The target was the histone acetyltransferase Rv0428c-like SH3 domain-containing protein from bacteria.

Target sequence: MPPRQNAVAPGDVGKRVSFQYELPNGYVGEAVGILEAWDEPANTYLVRNRDGELVRVPALGVRYGKVIGR

Starting nanobody, numbered sequentially: QVQLVESGGGSVQAGGSLRLSCAASGVTLSNYGMGWFRQAPGKQREFVAAIFWSTGSTYYADSVKGRFTITRDNAKNTMYLQMDSLKPEDTAVYYCNARDFDYGSGDKTYWGQGTQVTVSS

Predicted structure:
Amino acid sequence: MPPRQNAVAPGDVGKRVSFQYELPNGYVGEAVGILEAWDEPANTYLVRNRDGELVRVPALGVRYGKVIGR
Amino acid sequence: QVQLVESGGGSVQAGGSLRLSCAASGVTLSNYGMGWFRQAPGKQREFVAAIFWSTGSTYYADSVKGRFTITRDNAKNTMYLQMDSLKPEDTAVYYCNARDFDYGSGDKTYWGQGTQVTVSS
């Protein structure tokens, strides 16, 4: 099994990020946009995408995450 | 050996309530997502509700939002599904599920035996 590859830290709030992630219901998704916040109690990234939607990405579900261009 | 044992199924009239339990043994759940799926005769198994064990973050199918509540008790290694305002379309076999999220595959996925829920009009 390849390890999960998450290079995004909570301190990267304000930066543009890209996530591939999965949820316990079997959903597999992507989130690309500005890391708007880190929800520490929920261990979750809050990503504002191009359409203005706020996508909740649980850190445990991240398959791949990186900081991309500003 | 991982085992998941469901209980709490039964028959109820529409508008009623049931509470399902799923007790897990032989596993430490810290990196697991646990959940409930259901399957009615002739239909594909469908997602109902899930919880990331360590954080308590919950996820619901649209068809059950506002009526069902998933919770967990860490000390008992047990997950619950409180089902309120039940409808005939909720009739199905309900399966407990546990999935290891440490490596992101599906290789460490466990299922219970299922418990029947029947809702009559």
């Amino acid at each position: 099994m390849p390890p999960r590859q998450n290079a995004v830290a909570p301190g990267d709030v304000g930066k543009r990020v890209s996530f591939q992630y999965e949820l316990p219901n079997g959903y597999v998704g992507e989130a690309v946009g500005i890391l708007e916040a880190w929800d520490e109690p929920a261990n979750t990234y809050l990503v504002r995408n191009r359409d203005g939607e706020l996508v909740r990405v649980p850190a445990l579900g991240v398959r791949y995450g990186k900081v991309i261009g500003r | 050996q991982v085992q998941l044992v469901e209980s709490g199924g039964g028959s109820v009239q529409a508008g009623g309530s049931l509470r399902l339990s799923c007790a897990a043994s032989g596993v430490t759940l810290s990196n697991y997502g646990m959940g409930w799926f259901r399957q009615a005769p002739g239909k594909q198994r469908e997602f109902v509700a899930a919880i990331f064990w360590s954080t308590g973050s919950t996820y619901y199918a649209d068809s059950v939002k506002g009526r069902f509540t998933i919770t967990r008790d860490n000390a008992k290694n047990t997950m619950y599904l409180q089902m309120d305002s039940l409808k005939p379309e909720d009739t199905a076999v309900y399966y407990c599920n546990a999935r290891d999220f440490d490596y992101g595959s599906g290789d460490k996925t466990y299922w219970g035996q299922g418990t029947q829920v029947t809702v009559s009009s």

All structures and binding outcomes here came from prediction, not measurement.

The first variant combined N31S and G33V in CDR1 with S54G in CDR2, and it came out behind the starting design in the prediction. Originally, the binder's Asn31 and Ser54 grazed target Leu60, and Gly33 grazed target Pro24. Valine may have crowded Pro24, but the variant could not be placed reliably on the target, so its contacts were unknown.

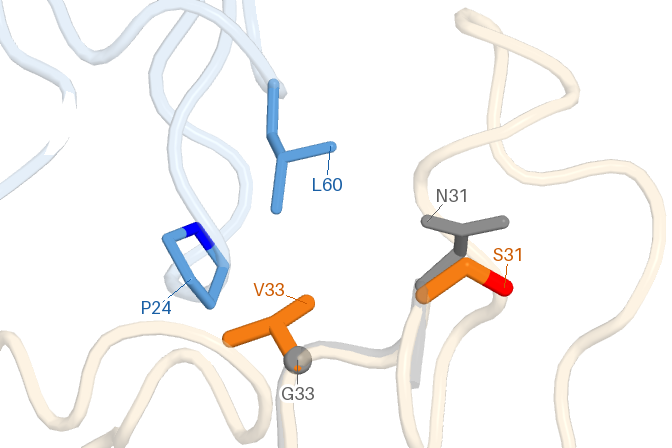
G33V and N31S are overlaid on the earlier pose near target Pro24 and Leu60, with old side chains gray, new ones orange and target residues blue. Throughout, dashed lines are the polar contacts of just the one model drawn; only those that persist from model to model count as bonds in the text.

The starting design, still the current lead, next received N31S, T55S and G104P, which left the prediction essentially unchanged. Ser31 skimmed target Leu60 as asparagine had. Ser55, lacking threonine's methyl group, traded packing against target Ala42 for light contact with Pro41, Ala42 and Asn43. In CDR3, Pro104 brushed target Met1 instead of Glu22 and Arg63, and Phe101 lost its packing against target Gly61.

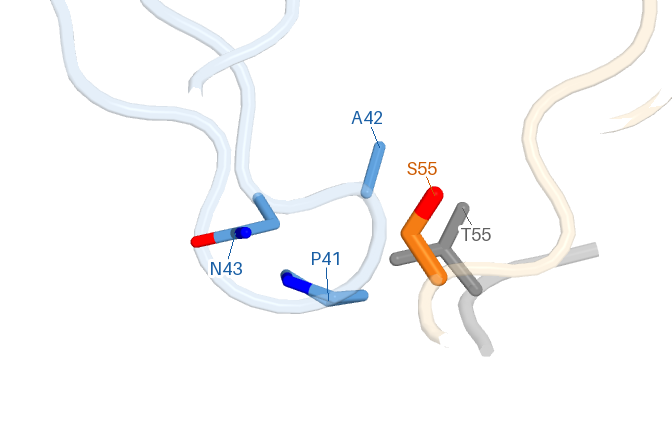
T55S is shown beside target Pro41, Ala42 and Asn43.

Combining N31S and T55S with S105A was computed to be about neutral. This time Ser55 kept the packing against target Ala42, while position 105 made no lasting contact as either residue. The binder's Phe101 and Tyr103 lost their packing against target Gly61 and Met1, respectively, suggesting that those contacts were dispensable here.

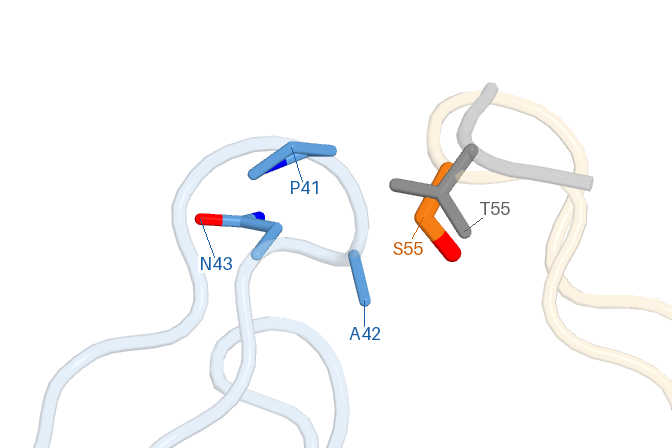
Target Pro41, Ala42 and Asn43 are drawn with T55S.

With the CDR3 mutations R99Y, F101D and D102E, the modelled interface deteriorated, and no dependable binding geometry emerged. In the current lead, Arg99 formed a salt bridge with target Glu22, while Phe101 lay against target Glu22, Leu23, Pro24 and Gly61. Removing the positive charge and replacing the ring with a carboxylate near Glu22 plausibly cost both attraction and packing.

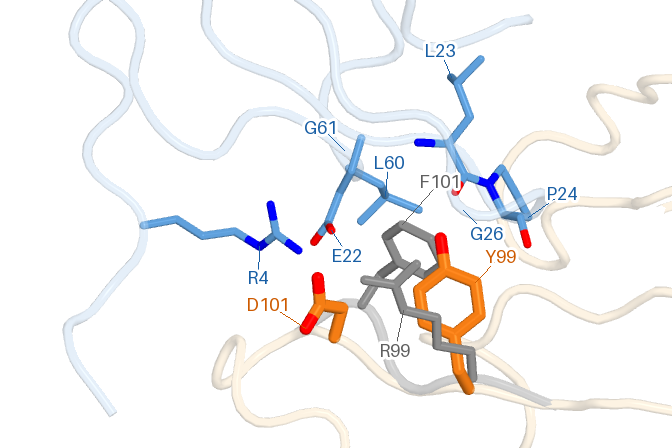
F101D and R99Y are overlaid on the earlier pose near target Glu22, Leu23 and Pro24.

A variant carrying S54F, F101Q and S105R was expected to be a weaker binder. Its position on the target was uncertain. Glutamine could in principle preserve Phe101's backbone hydrogen bond to target Arg4, but not its broad nonpolar face. Added bulk at position 54, near target Leu60, may also have mattered.

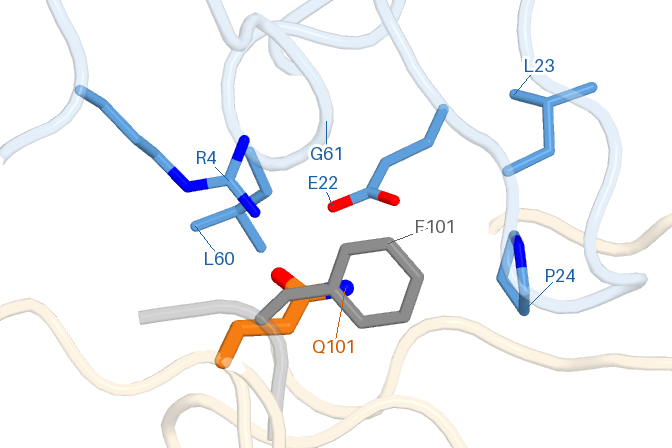
F101Q is superimposed on the earlier pose among target Arg4, Glu22, Pro24 and Gly61.

G33Y, A50K and F52R together were computed to be unfavorable. All three binder positions bordered target Pro24, and Phe52 also rested against target Pro58 and Leu60. No reliable complex resulted, perhaps because this nonpolar patch could not accommodate a new ring and two long, charged side chains, which are costly to remove from water.

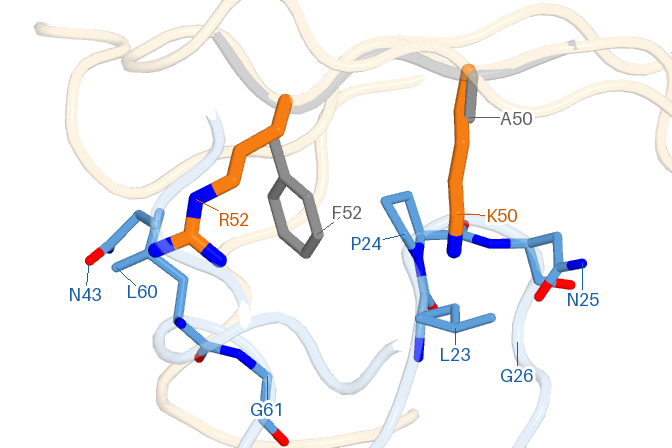
F52R and A50K are overlaid on the earlier pose near target Pro24, Asn25 and Leu60.

The next variant, G33S with Y59L and F101K, fell behind in the prediction. The binder's Tyr59 and Phe101 had both pressed against target Leu23 and Pro24. Losing both aromatic rings was a likely cause, although the new contacts could not be established.

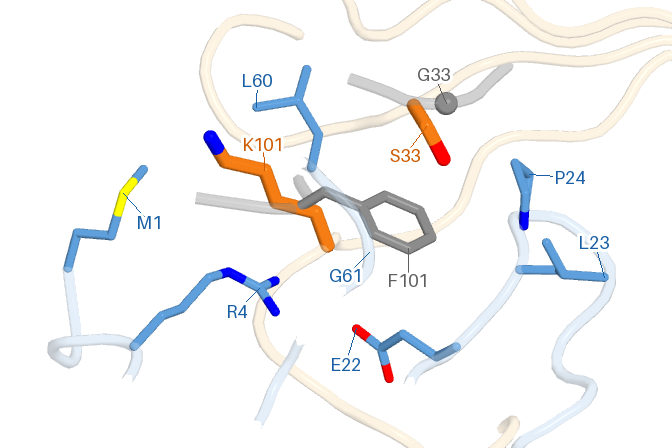
F101K and G33S appear with target Glu22, Leu23, Pro24 and Leu60.

Introducing F52S, T55V and Y59S into CDR2 made the modelled interface deteriorate and left its geometry in doubt. Valine resembled in size the threonine that had met target Ala42. The serines, however, were probably too small and polar to replace the rings covering target Leu23, Pro24, Pro58 and Leu60.

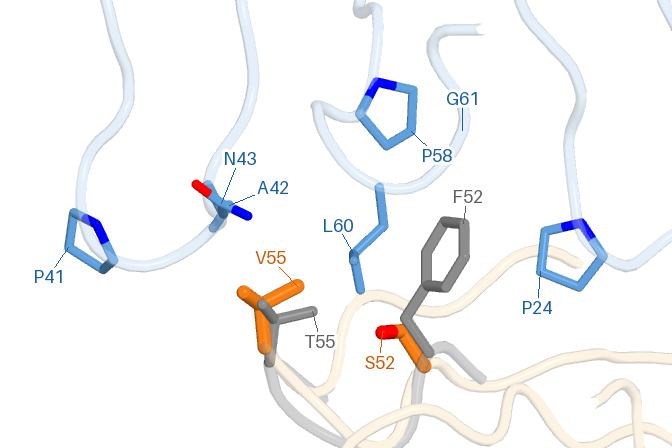
F52S and T55V are superimposed on the earlier pose near target Pro24, Ala42, Pro58 and Leu60.

Y59L, Y103W and S105G gave a variant expected to bind more weakly, with no trustworthy placement. Tyr59 had lain against target Leu23 and Pro24, and Tyr103 against target Met1. Y59L had now appeared in two unfavorable combinations, which cast suspicion on it without isolating its effect.

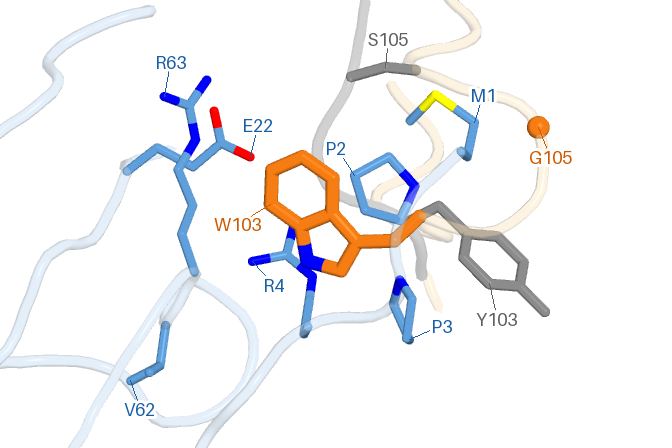
Y103W and S105G are overlaid on the earlier pose near target Met1, Arg4 and Arg63.

The combination of F52S, Y59T and S105I came out behind in the prediction and yielded no credible complex. Ser105 had no stable target contact to lose, so the simplest explanation was again the removal of the CDR2 rings around target Pro24. The starting design remained the current lead.

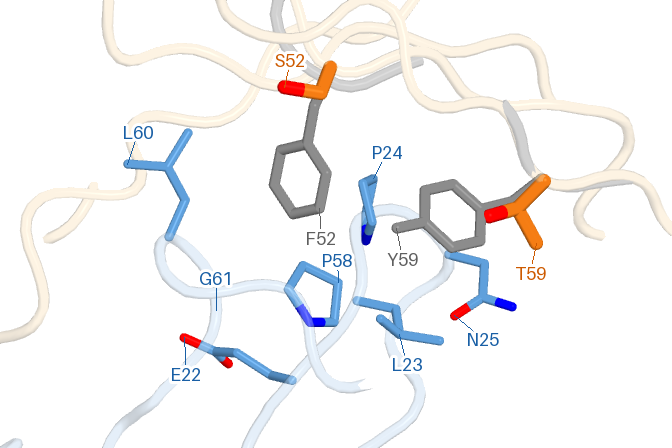
F52S and Y59T are superimposed on the earlier pose beside target Leu23, Pro24, Pro58 and Leu60.

With G33A, R99K and G104P, the modelled interface improved. Alanine's methyl group turned a glancing contact with target Pro24 into packing. Lys99 kept the salt bridge to target Glu22 without Arg99's close approach to the like-charged target Arg63, and Pro104 settled against Arg63. Snugger packing and less repulsion may both have helped, and all three mutations were carried forward.

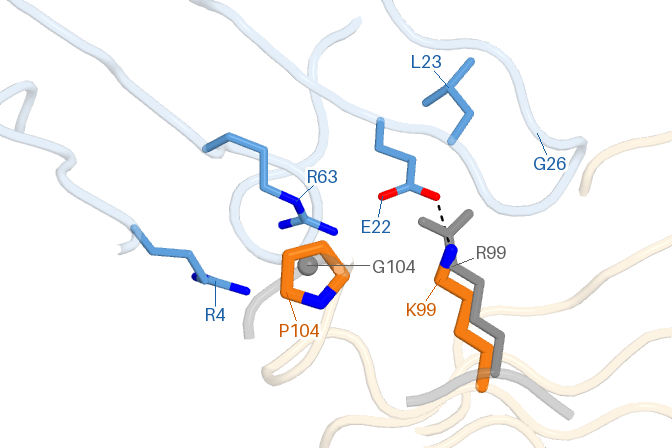
R99K and G104P are shown with target Arg4, Glu22 and Arg63.

Adding Y32S, T55S and G106P to this new lead was computed to be strongly unfavorable, and the binder could no longer be placed with confidence. The old contacts did not explain this. Tyr32 and Gly106 had no persistent target partners, and T55S, beside target Ala42, had been tolerated earlier. An effect on loop shape was possible.

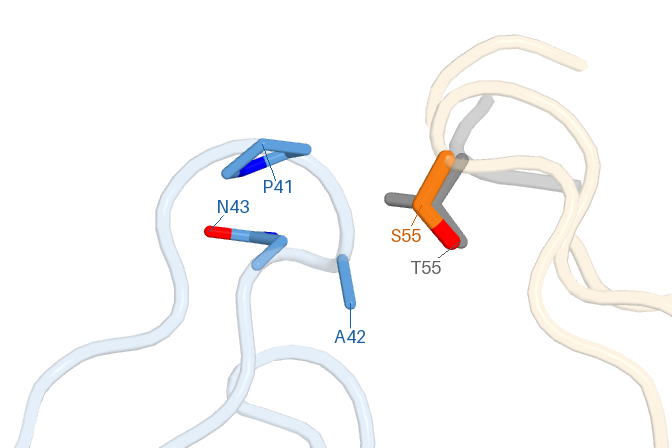
T55S appears alongside target Pro41, Ala42 and Asn43.

The variant with D102G, G106P and D107P came out ahead in the prediction and became the current lead. Gly102 gave up the salt bridge that Asp102 had been making with target Arg4. In exchange, two previously unengaged positions reached the target, Pro106 at Met1 and Pro107 at Glu22. Proline restricts the backbone while glycine permits unusual turns, so together they may have reshaped CDR3 to fit. Evidently G106P was not harmful in every setting.

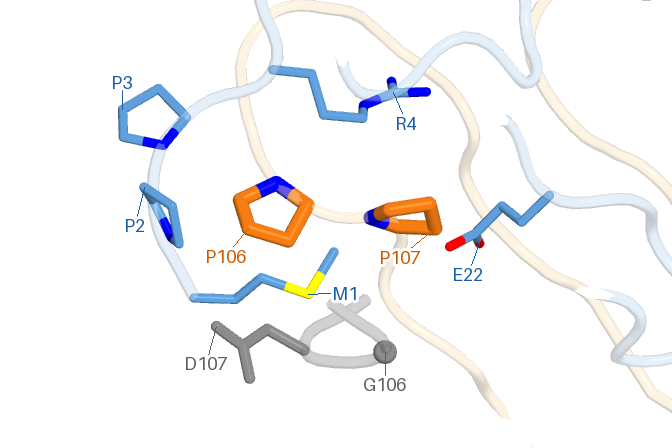
D107P and G106P are shown near target Met1, Arg4 and Glu22, with the old binder overlaid on the new pose.

F52H, F101W and P104T caused the modelled interface to deteriorate sharply, leaving no dependable structure. Both binder phenylalanines had nestled against target Pro24 and Leu60, whereas Pro104 by now only skimmed target Pro3 and Arg4. Histidine is more polar than phenylalanine and tryptophan is larger, so aromatic character alone may not have sufficed.

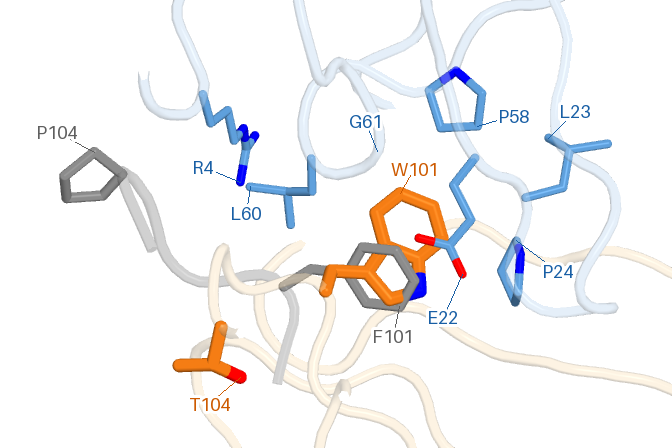
F101W and P104T appear with target Arg4, Glu22, Pro24 and Leu60.

A variant bearing N31I, S54V and Y59E was expected to be a much weaker binder. Asn31 and Ser54 had made only marginal contact with target Leu60, while Tyr59 covered target Leu23 and Pro24. The new arrangement was uncertain, but a carboxylate probably suited that nonpolar surface poorly.

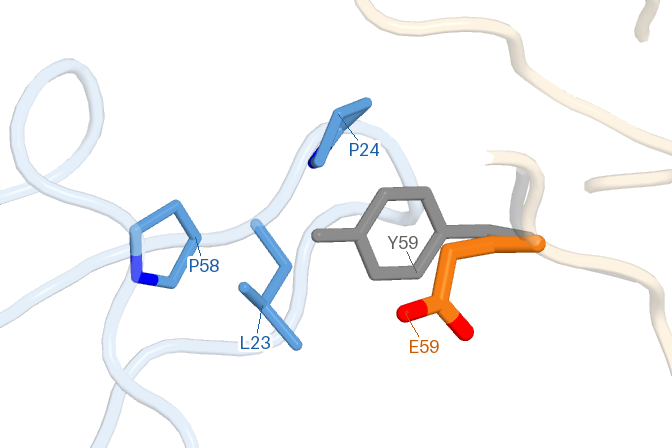
Y59E is overlaid on the earlier pose beside target Leu23, Pro24 and Pro58.

F52W, S54M and Y103W were together computed to be favorable and entered the current lead. Trp52 retained the contacts with target Pro24, Pro58 and Leu60 using a larger ring, and Met54 reached target Asn43 and Leu60. Where Tyr103 had merely grazed target Arg4, Trp103 lay along Arg4, Gln5 and Asn6. The added packing apparently outweighed the loss of Phe101's contact with target Pro24.

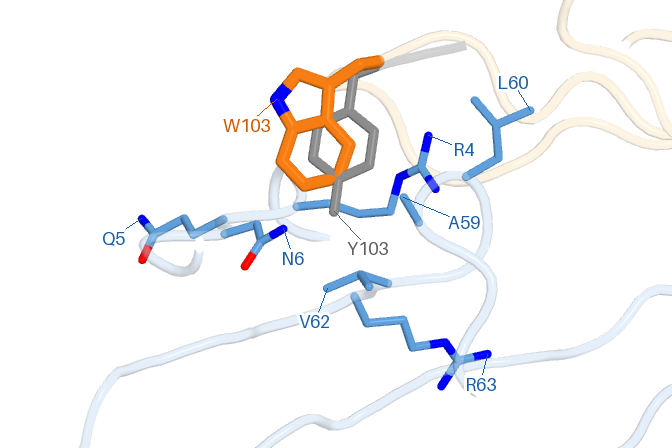
Y103W is shown with target Arg4, Gln5 and Asn6.

M54S, K99Q and W103Y then put the design ahead of that lead in the prediction, and all were kept. Lys99 had by then lost its salt bridge and only brushed target Leu23 and Pro24, whereas Gln99 hydrogen-bonded to the Pro24 backbone. The restored Tyr103 hydrogen-bonded to the backbone of target Arg4, Gln5 and Asn6 while resting against Arg4 and Gln5. Ser54 gave up methionine's contacts, but Phe101 regained target Pro24. The new hydrogen bonds plausibly compensated for the lost packing, and Tyr103 showed how one residue could play different roles as its surroundings changed.

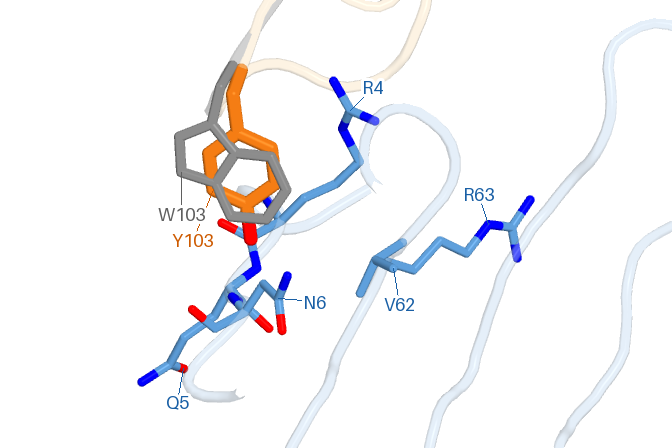
W103Y appears beside target Arg4, Gln5 and Asn6.

This last variant was the best overall, far ahead of the start in the prediction and with a confidently modelled interface. It carried G33A, F52W, R99Q, D102G, G104P, G106P and D107P.

Final sequence: QVQLVESGGGSVQAGGSLRLSCAASGVTLSNYAMGWFRQAPGKQREFVAAIWWSTGSTYYADSVKGRFTITRDNAKNTMYLQMDSLKPEDTAVYYCNAQDFGYPSPPKTYWGQGTQVTVSS

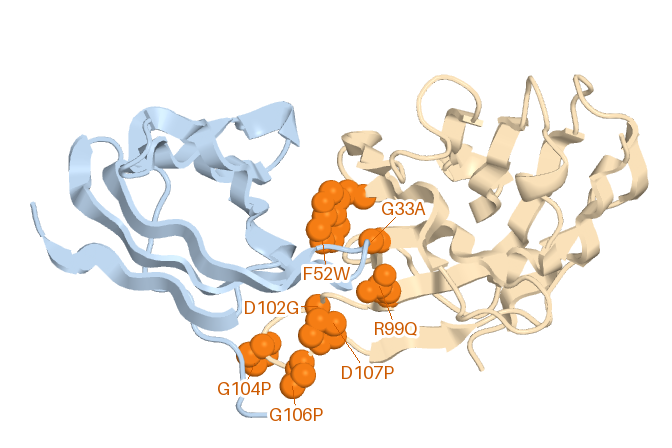
The whole final complex shows the target in pale blue, the binder in pale orange and the side chains that differ from the start as orange spheres.

The predictions favored a binder that surrounded target Pro24 and the nearby Leu23, Pro58 and Leu60 with nonpolar surface. That meant a small alanine at binder position 33, phenylalanine or tryptophan at 52, tyrosine at 59 and phenylalanine at 101. The binder's Phe47 and Thr55 added packing against target Asn25 and Ala42, respectively.

They also favored a CDR3 that followed the target's N-terminal segment. Tyr103 bonded to the target backbone there, the loop's own backbone engaged target Arg4, and prolines at 106 and 107 supplied packing. At position 99, the best design used a neutral hydrogen-bonding side chain and needed no salt bridge.

The changes to avoid were small, polar or charged replacements for the rings at 52, 59 and 101. Every variant that altered Tyr59 or Phe101 fell behind in the prediction, as did those with anything larger than alanine at 33. Because mutations always came in groups, these preferences remained inferences from recurring patterns.